The target was a universal stress protein from Parasutterella: MKVLLPIDGSIYSDRAVEYICEHSSLRAKTDTVYLLNVQKKLPSEFASKIPNSEEILDEAAKKILKPAKKALEAAGYKVKMKVAYGKATNRIVEYAQEIPATLIVMGSHGHTPVKGILLGSKTSSVLASTSIPLLVVRHKFDQKPG

The starting design was an 83-residue minibinder: MIVEIYEAKPAARPEDYVPGRLVREVEAELPDPDSILILKLPDGSSAFADGTRIIDGILWYEADAFNERGEMLDSIYFLRARD

Predicted starting complex, target first:
């Protein structure tokens, strides 16, 4: 399988990385994990006022991607990284098609996603935009105290 | 792995539903308690696989279906690994 894993630096994407690292069945069947960080474009008026703005965005993306790459490689995965710019949903679906990905793994964003009510907006938009299977990883904060 | 997706045959009670017709096969990964598998169905709806049931000694994953507006449909699906 070719697995696409969007990484945004949140605790949710960090949990998704941890999940994949622990998941032996997925590792046994995965050729490559493709990491994607999507940076928001700066409005053009701000970009022209900030020297080296593209280098600043690339460095921010690398700070997010490099730890995930190291963890996945230590778990035995072949890993490729990509930085993209724009709307996250659009870049995720485009890259999934380009690879082509057989599975997209995403972190849950907030509440319980069961019954489709509580998916994060990014995850819901990806689901609406592709037929590639989506594995959504729960975060520990989704569990209520006893 | 290859995941098989079956329509449920309805019964008087939801706990009596059993797998019926195979409607899709797709390369994916079945969920565990820490994840949910979401699949598109041939009609454009989405199946959310989040539970399990043993039917005649076979482990099945249960999925509720949702339309494009996020509304839950009456349809239930069963998933399993093909080898």
């Amino acid at each position: 399988m070719k697995v696409l894993l969007p990484i945004d630096g949140s605790i949710y994407s960090d949990r998704a990385v941890e999940y994949i690292c622990e998941h032996s069945s997925l590792r046994a069947k995965t050729d490559t994990v493709y990491l994607l960080n999507v940076q928001k474009k700066l409005p053009s008026e701000f970009a022209s006022k900030i020297p080296n703005s593209e280098e600043i965005l690339d460095e921010a993306a690398k700070k997010i991607l490099k730890p995930a790459k190291k963890a996945l490689e230590a778990a035995g995965y072949k890993v490729k990284m990509k930085v993209a710019y724009g709307k996250a949903t659009n870049r995720i679906v485009e890259y999934a098609q380009e690879i082509p990905a057989t599975l997209i793994v995403m972190g849950s964003h907030g509440h319980t996603p069961v019954k489709g009510i509580l998916l994060g907006s990014k995850t819901s938009s990806v689901l609406a935009s592709t037929s590639i299977p989506l594995l959504v990883v729960r975060h520990k904060f989704d569990q209520k105290p006893g | 792995m290859i995941v098989e997706i079956y329509e449920a045959k309805p019964a008087a009670r939801p706990e009596d539903y059993v797998p019926g017709r195979l409607v899709r096969e797709v390369e994916a990964e079945l969920p565990d308690p820490d994840s949910i598998l979401i699949l598109k169905l041939p009609d454009g709806s989405s199946a959310f696989a989040d539970g399990t049931r043993i039917i005649d000694g076979i482990l099945w994953y249960e999925a509720d279906a949702f339309n494009e507006r996020g509304e839950m449909l009456d349809s239930i699906y069963f998933l399993r690994a093909r080898d």

All structures and binding effects described here were predicted by computation, and none was measured.

The first step put tryptophan in place of Ser46 and lysine in place of Phe48, both in the binder's fifth strand. Predicted affinity was essentially unchanged, so the starting design remained the incumbent, the best so far. Ser46 had only grazed target Leu127, whereas tryptophan lay against Leu127 and Ala128. Lysine gave up Phe48's hydrophobic contacts with target Leu119 and Leu127, so gain and loss may have cancelled.

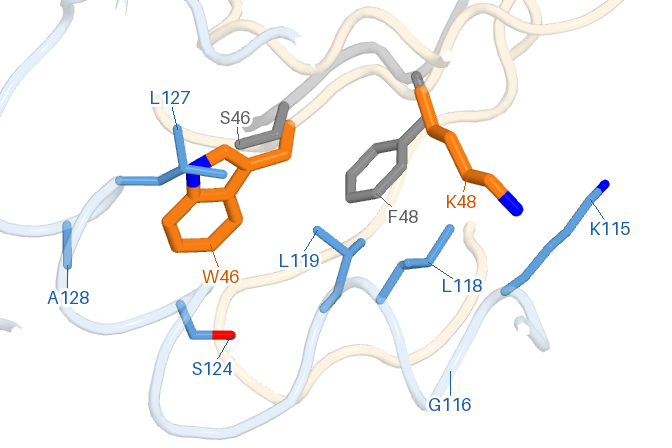
Trp46 and Lys48 near target Leu119, Leu127 and Ala128, with old side chains gray, new ones orange and target residues blue. These views use one predicted model apiece and draw its polar contacts as dashes; the text follows the consensus of the predictions, so the two can differ.

Next came leucine in place of Glu27, valine in place of Ile36 and histidine in place of Phe66. By the score, this tied with the incumbent, which stayed. In the fourth strand, valine preserved Ile36's backbone hydrogen bond to target Val136 while trading contact with Arg138 for Ile117. The other swaps also merely changed target partners, from Met1 to Thr102 and from Lys115 to Val114.

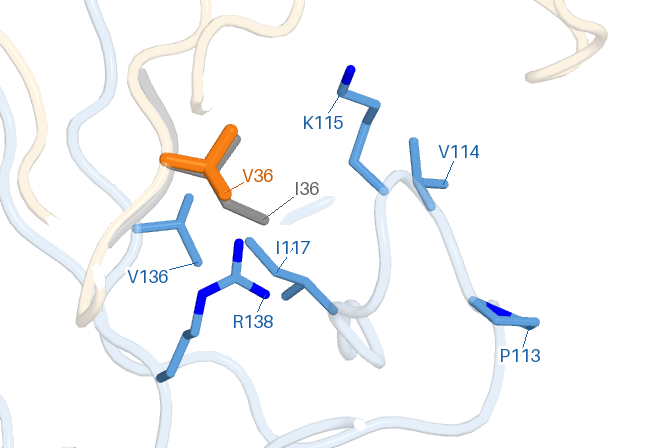
Valine in place of Ile36, near target Ile117, Val136 and Arg138.

With valine in place of Leu39 and arginine in place of Glu62, predicted binding was stronger, and both swaps entered the incumbent. Valine, a good strand former, rested on target Pro133 as leucine had, while binder position 62, in the seventh strand, had no lasting target contact either way. The contacts did not explain the gain.

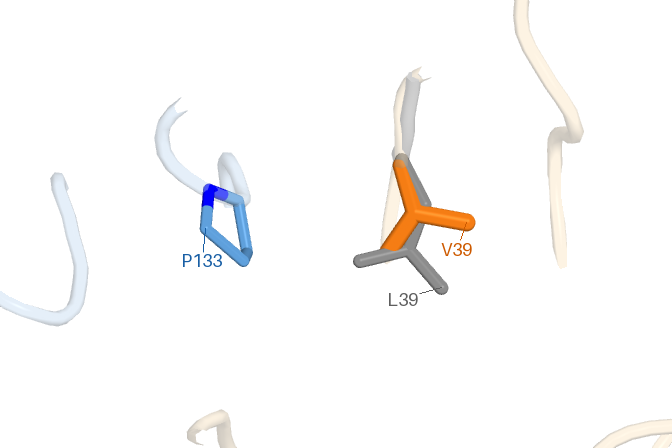
Valine in place of Leu39, beside target Pro133.

The fourth step tried lysine in place of Glu27, threonine in place of Ile36 and tyrosine in place of Ser46. The model judged this design far less likely to bind and could not place it reliably. Glu27 had touched target Met1 and Thr102, and Ile36 had leaned on target Arg138. Added polarity at binder position 36 may have hurt, but no swap was isolated.

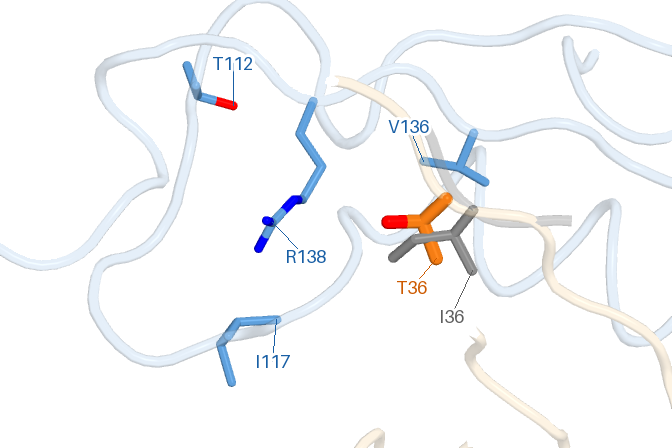
Threonine in place of Ile36, near target Val136 and Arg138.

Valine in place of Ala28, leucine in place of Asp34 and leucine in place of Phe48 decreased predicted affinity sharply. No trustworthy complex emerged. In the incumbent, the loop residue Asp34 formed a salt bridge with target Arg15, which leucine could not supply. Disturbing Ala28's fit on target Pro133, or Phe48's on target Ile117, Leu119 and Leu127, might also have contributed.

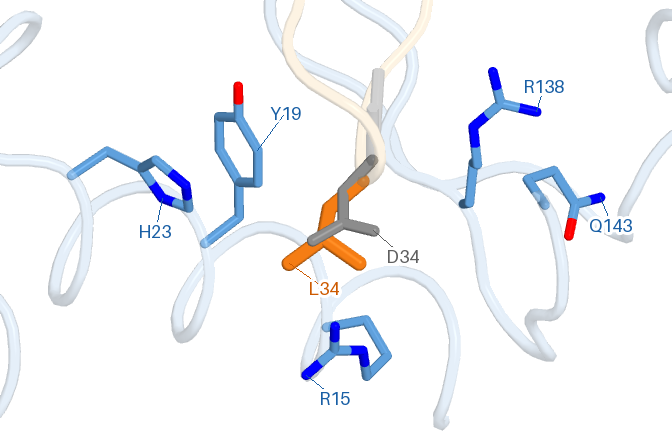
Leucine in place of Asp34, near target Arg15, Tyr19 and Arg138.

Tryptophan in place of Val39, paired with isoleucine in place of Phe48, was inferior by the score. Despite its size, tryptophan still reached only target Pro133. Isoleucine left target Ile117, Leu119 and Leu127 for Val114, and binder Lys40 lost a hydrogen bond to target Thr130. Since the first step had tolerated losing Phe48, that lost packing was probably only part of the explanation.

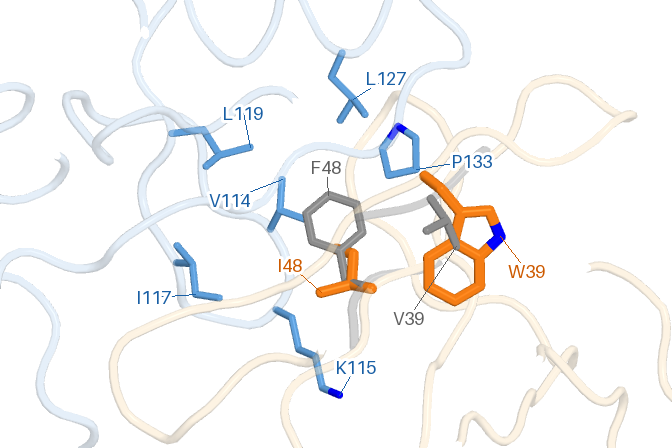
The swaps to Trp39 and Ile48, with target Val114, Leu119, Leu127 and Pro133.

The seventh step put alanine in place of each of Glu27, Pro31 and Lys40. Predicted binding was much weaker, with no dependable binding geometry. Lys40 had stretched along target Leu127 and Ser131 and hydrogen-bonded to the backbone of Leu127 and Thr130. Alanine lacks both the reach and the amino group, a plausible cause, although the other swaps remained suspects.

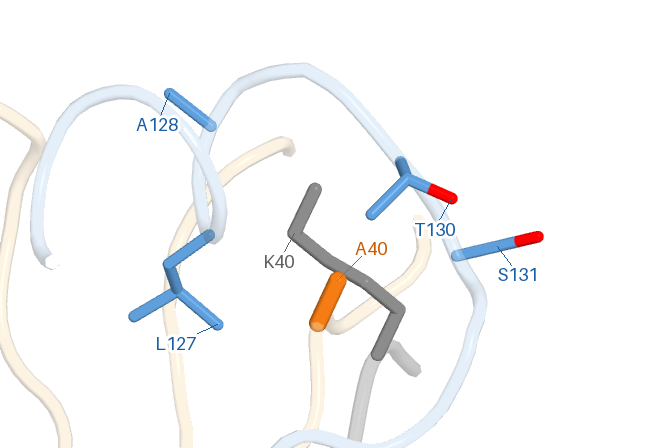
Alanine in place of Lys40, near target Leu127, Thr130 and Ser131.

A design with glutamine in place of Pro33, glutamate in place of Ser35 and methionine in place of Ser46 was far inferior by the score. Its position on the target was uncertain. Pro33 and Ser46 had made only glancing contacts, but Ser35 had nestled against target Tyr19 and Leu135, hydrogen-bonding to the tyrosine. A longer, charged side chain may not have fitted there.

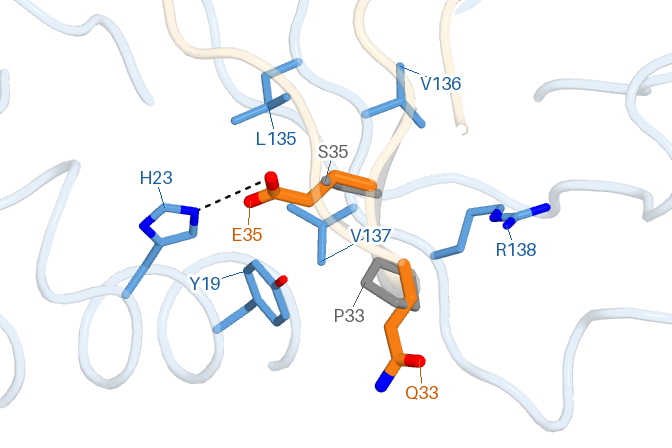
The swaps to Gln33 and Glu35, with target Tyr19, Leu135 and Arg138.

Alanine in place of Pro31 and valine in place of Ile38 made binding much less likely, by the model, and left no reliable complex to inspect. Ile38 had reached target Leu119 and Leu127, and valine may have fallen short. Pro31 had scarcely brushed target Leu135, but its ring may have stiffened the binder's loop; both designs lacking it fared very poorly.

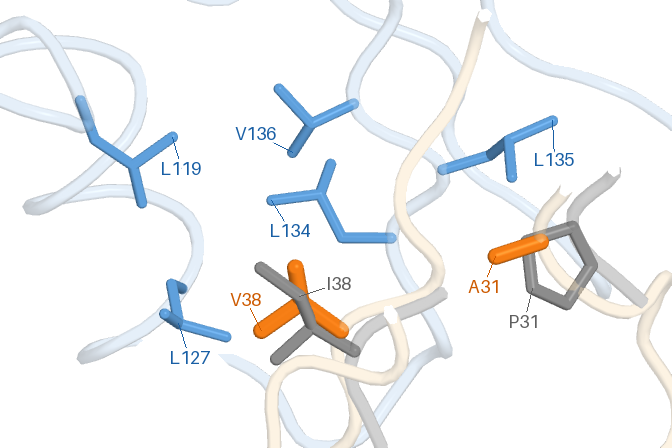
The swaps to Ala31 and Val38, with target Leu119, Leu127 and Leu135.

The tenth step combined isoleucine in place of Ala28 with histidine in place of Lys40. Predicted affinity decreased steeply, and the model settled on no convincing arrangement. Histidine probably could not match lysine's reach to the target backbone. Alternatively, a branched residue at binder position 28 may have crowded target Pro133, consistent with the earlier valine there.

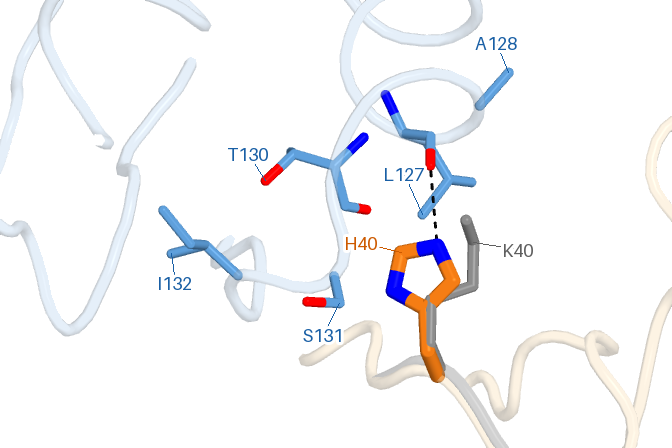
Histidine in place of Lys40, near target Leu127, Thr130 and Ser131.

Phenylalanine in place of Val26 and leucine in place of Ile38 gave weaker predicted binding. Phenylalanine stayed on target Pro133, and leucine kept Ile38's packing and its backbone bond to target Leu134 while adding Val136. Binder Lys40, however, lost its packing against target Leu127 and exchanged a hydrogen bond to Thr130 for one to Ala128. These mixed changes offered no clear cause.

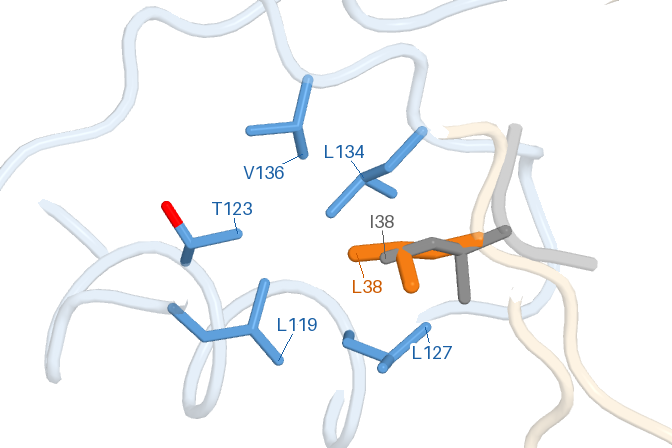
Leucine in place of Ile38, among target Leu119, Leu127, Leu134 and Val136.

Then came lysine in place of Glu27, arginine in place of Glu29 and lysine in place of Pro33. By the model, the result was less likely to bind. Lys27 lost touch with target Met1, and Arg29 kept the hydrogen bond to target Ser25 but left His23. The large shift toward positive charge may also have suited a site bearing target Arg15, Lys29 and Arg138 poorly.

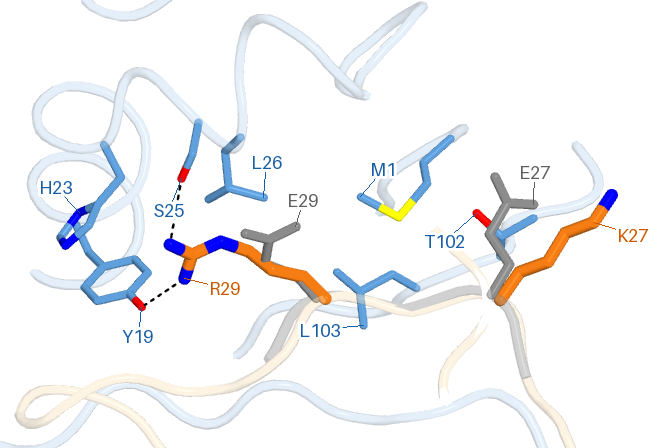
The swaps to Lys27 and Arg29, with target Met1, His23, Ser25 and Thr102.

With serine in place of Ile36 and glutamine in place of Asp64, predicted affinity decreased. Serine retained the backbone bond to target Val136 but replaced packing against Arg138 with a hydrogen bond. Neutral glutamine lost Asp64's salt bridge to target Lys115, and binder Phe48 slipped off target Leu127. Any of these losses could have outweighed the new bond.

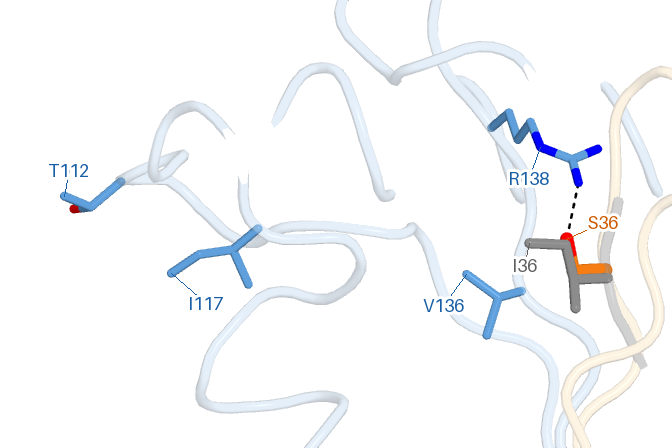
Serine in place of Ile36, near target Val136 and Arg138.

The fourteenth step brought lysine in place of Pro10, glutamine in place of Glu29 and leucine in place of Phe78. This design was superior by the score and became the incumbent. In its loop, Gln29 kept contact with target His23 and Leu26, gave up the hydrogen bond to Ser25 and reached Leu135; a neutral amide may sit more comfortably beside leucines than a carboxylate does. Binder Lys40 gained a hydrogen bond to target Ala128's backbone, though some packing along the fourth strand was lost. Binder positions 10 and 78 made no persistent target contact but could have helped through the fold.

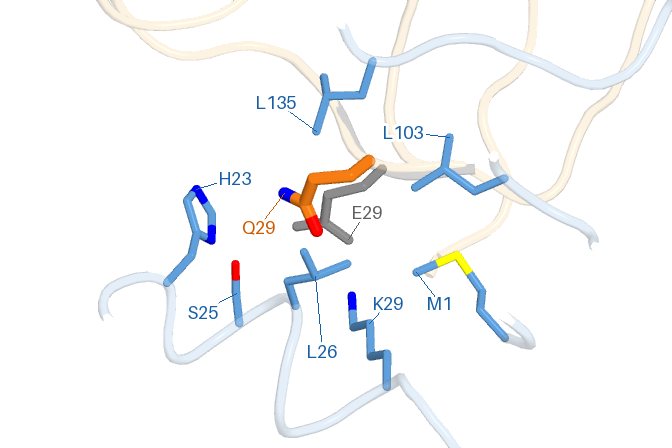
Glutamine in place of Glu29, near target His23, Ser25, Leu26 and Leu135.

On that background, glutamate in place of Arg13, alanine in place of Ser35 and lysine in place of Arg82 made predicted binding weaker. Only position 35 steadily touched the target. Alanine added contact with target Val137 but lacked the hydroxyl that had bonded to Tyr19, the likeliest cost. Binder Met1 also parted from target Lys29.

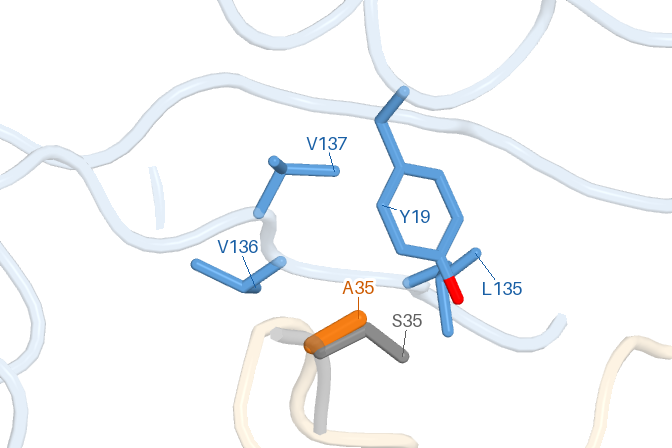
Alanine in place of Ser35, near target Tyr19, Leu135 and Val137.

Tyrosine in place of Arg24, with methionine in place of both Glu27 and Phe66, left predicted affinity about level, and the incumbent stood. Tyrosine lost Arg24's hydrogen bond to target Ser131, and Met66 only skimmed target Val114, where phenylalanine had packed. Met27's added contact with target Thr102, and a salt bridge from binder Asp50 to target Arg138, may have compensated.

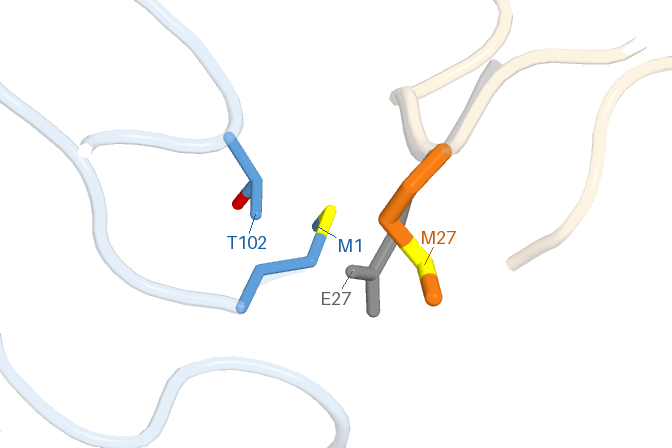
Methionine in place of Glu27, beside target Met1 and Thr102.

The best design overall came from the fourteenth step, carried Lys10, Gln29, Val39, Arg62 and Leu78, and had stronger predicted binding than the start: MIVEIYEAKKAARPEDYVPGRLVREVEAQLPDPDSILIVKLPDGSSAFADGTRIIDGILWYRADAFNERGEMLDSIYLLRARD

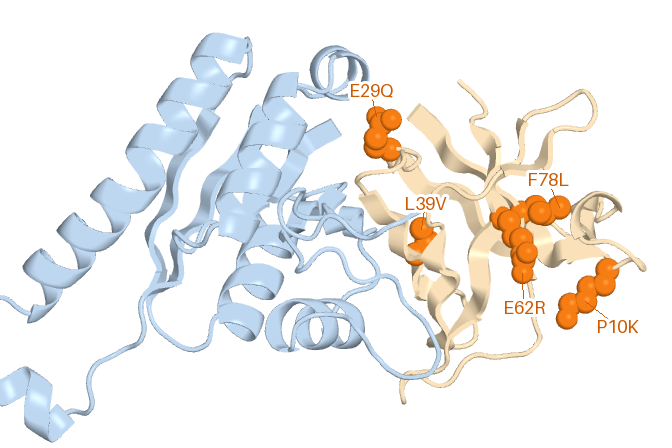
The final complex, with the target pale blue, the binder pale orange and side chains that differ from the start as orange spheres.

The predictions favored a binder that paired edge to edge with a target strand, through backbone hydrogen bonds from binder Asp34, Ile36 and Ile38 to target Arg138, Val136 and Leu134, respectively. Along that stretch they favored an acid at 34 for target Arg15, a small hydroxyl at 35 for target Tyr19, isoleucine or valine at 36, isoleucine at 38 for target Leu119 and Leu127, and lysine at 40 to reach the target backbone from Leu127 to Thr130. The best design also had compact residues at 28 and 39, proline at 31 and neutral glutamine at 29, while binder positions 27 and 66 tolerated some variety.

The predictions disfavored designs with branching at binder position 28, polar residues at 36, several added positive charges across 27 to 33, or replacements for Pro31, Asp34, Ser35, Ile38 or Lys40. Because every step combined swaps, each of these preferences remained an inference.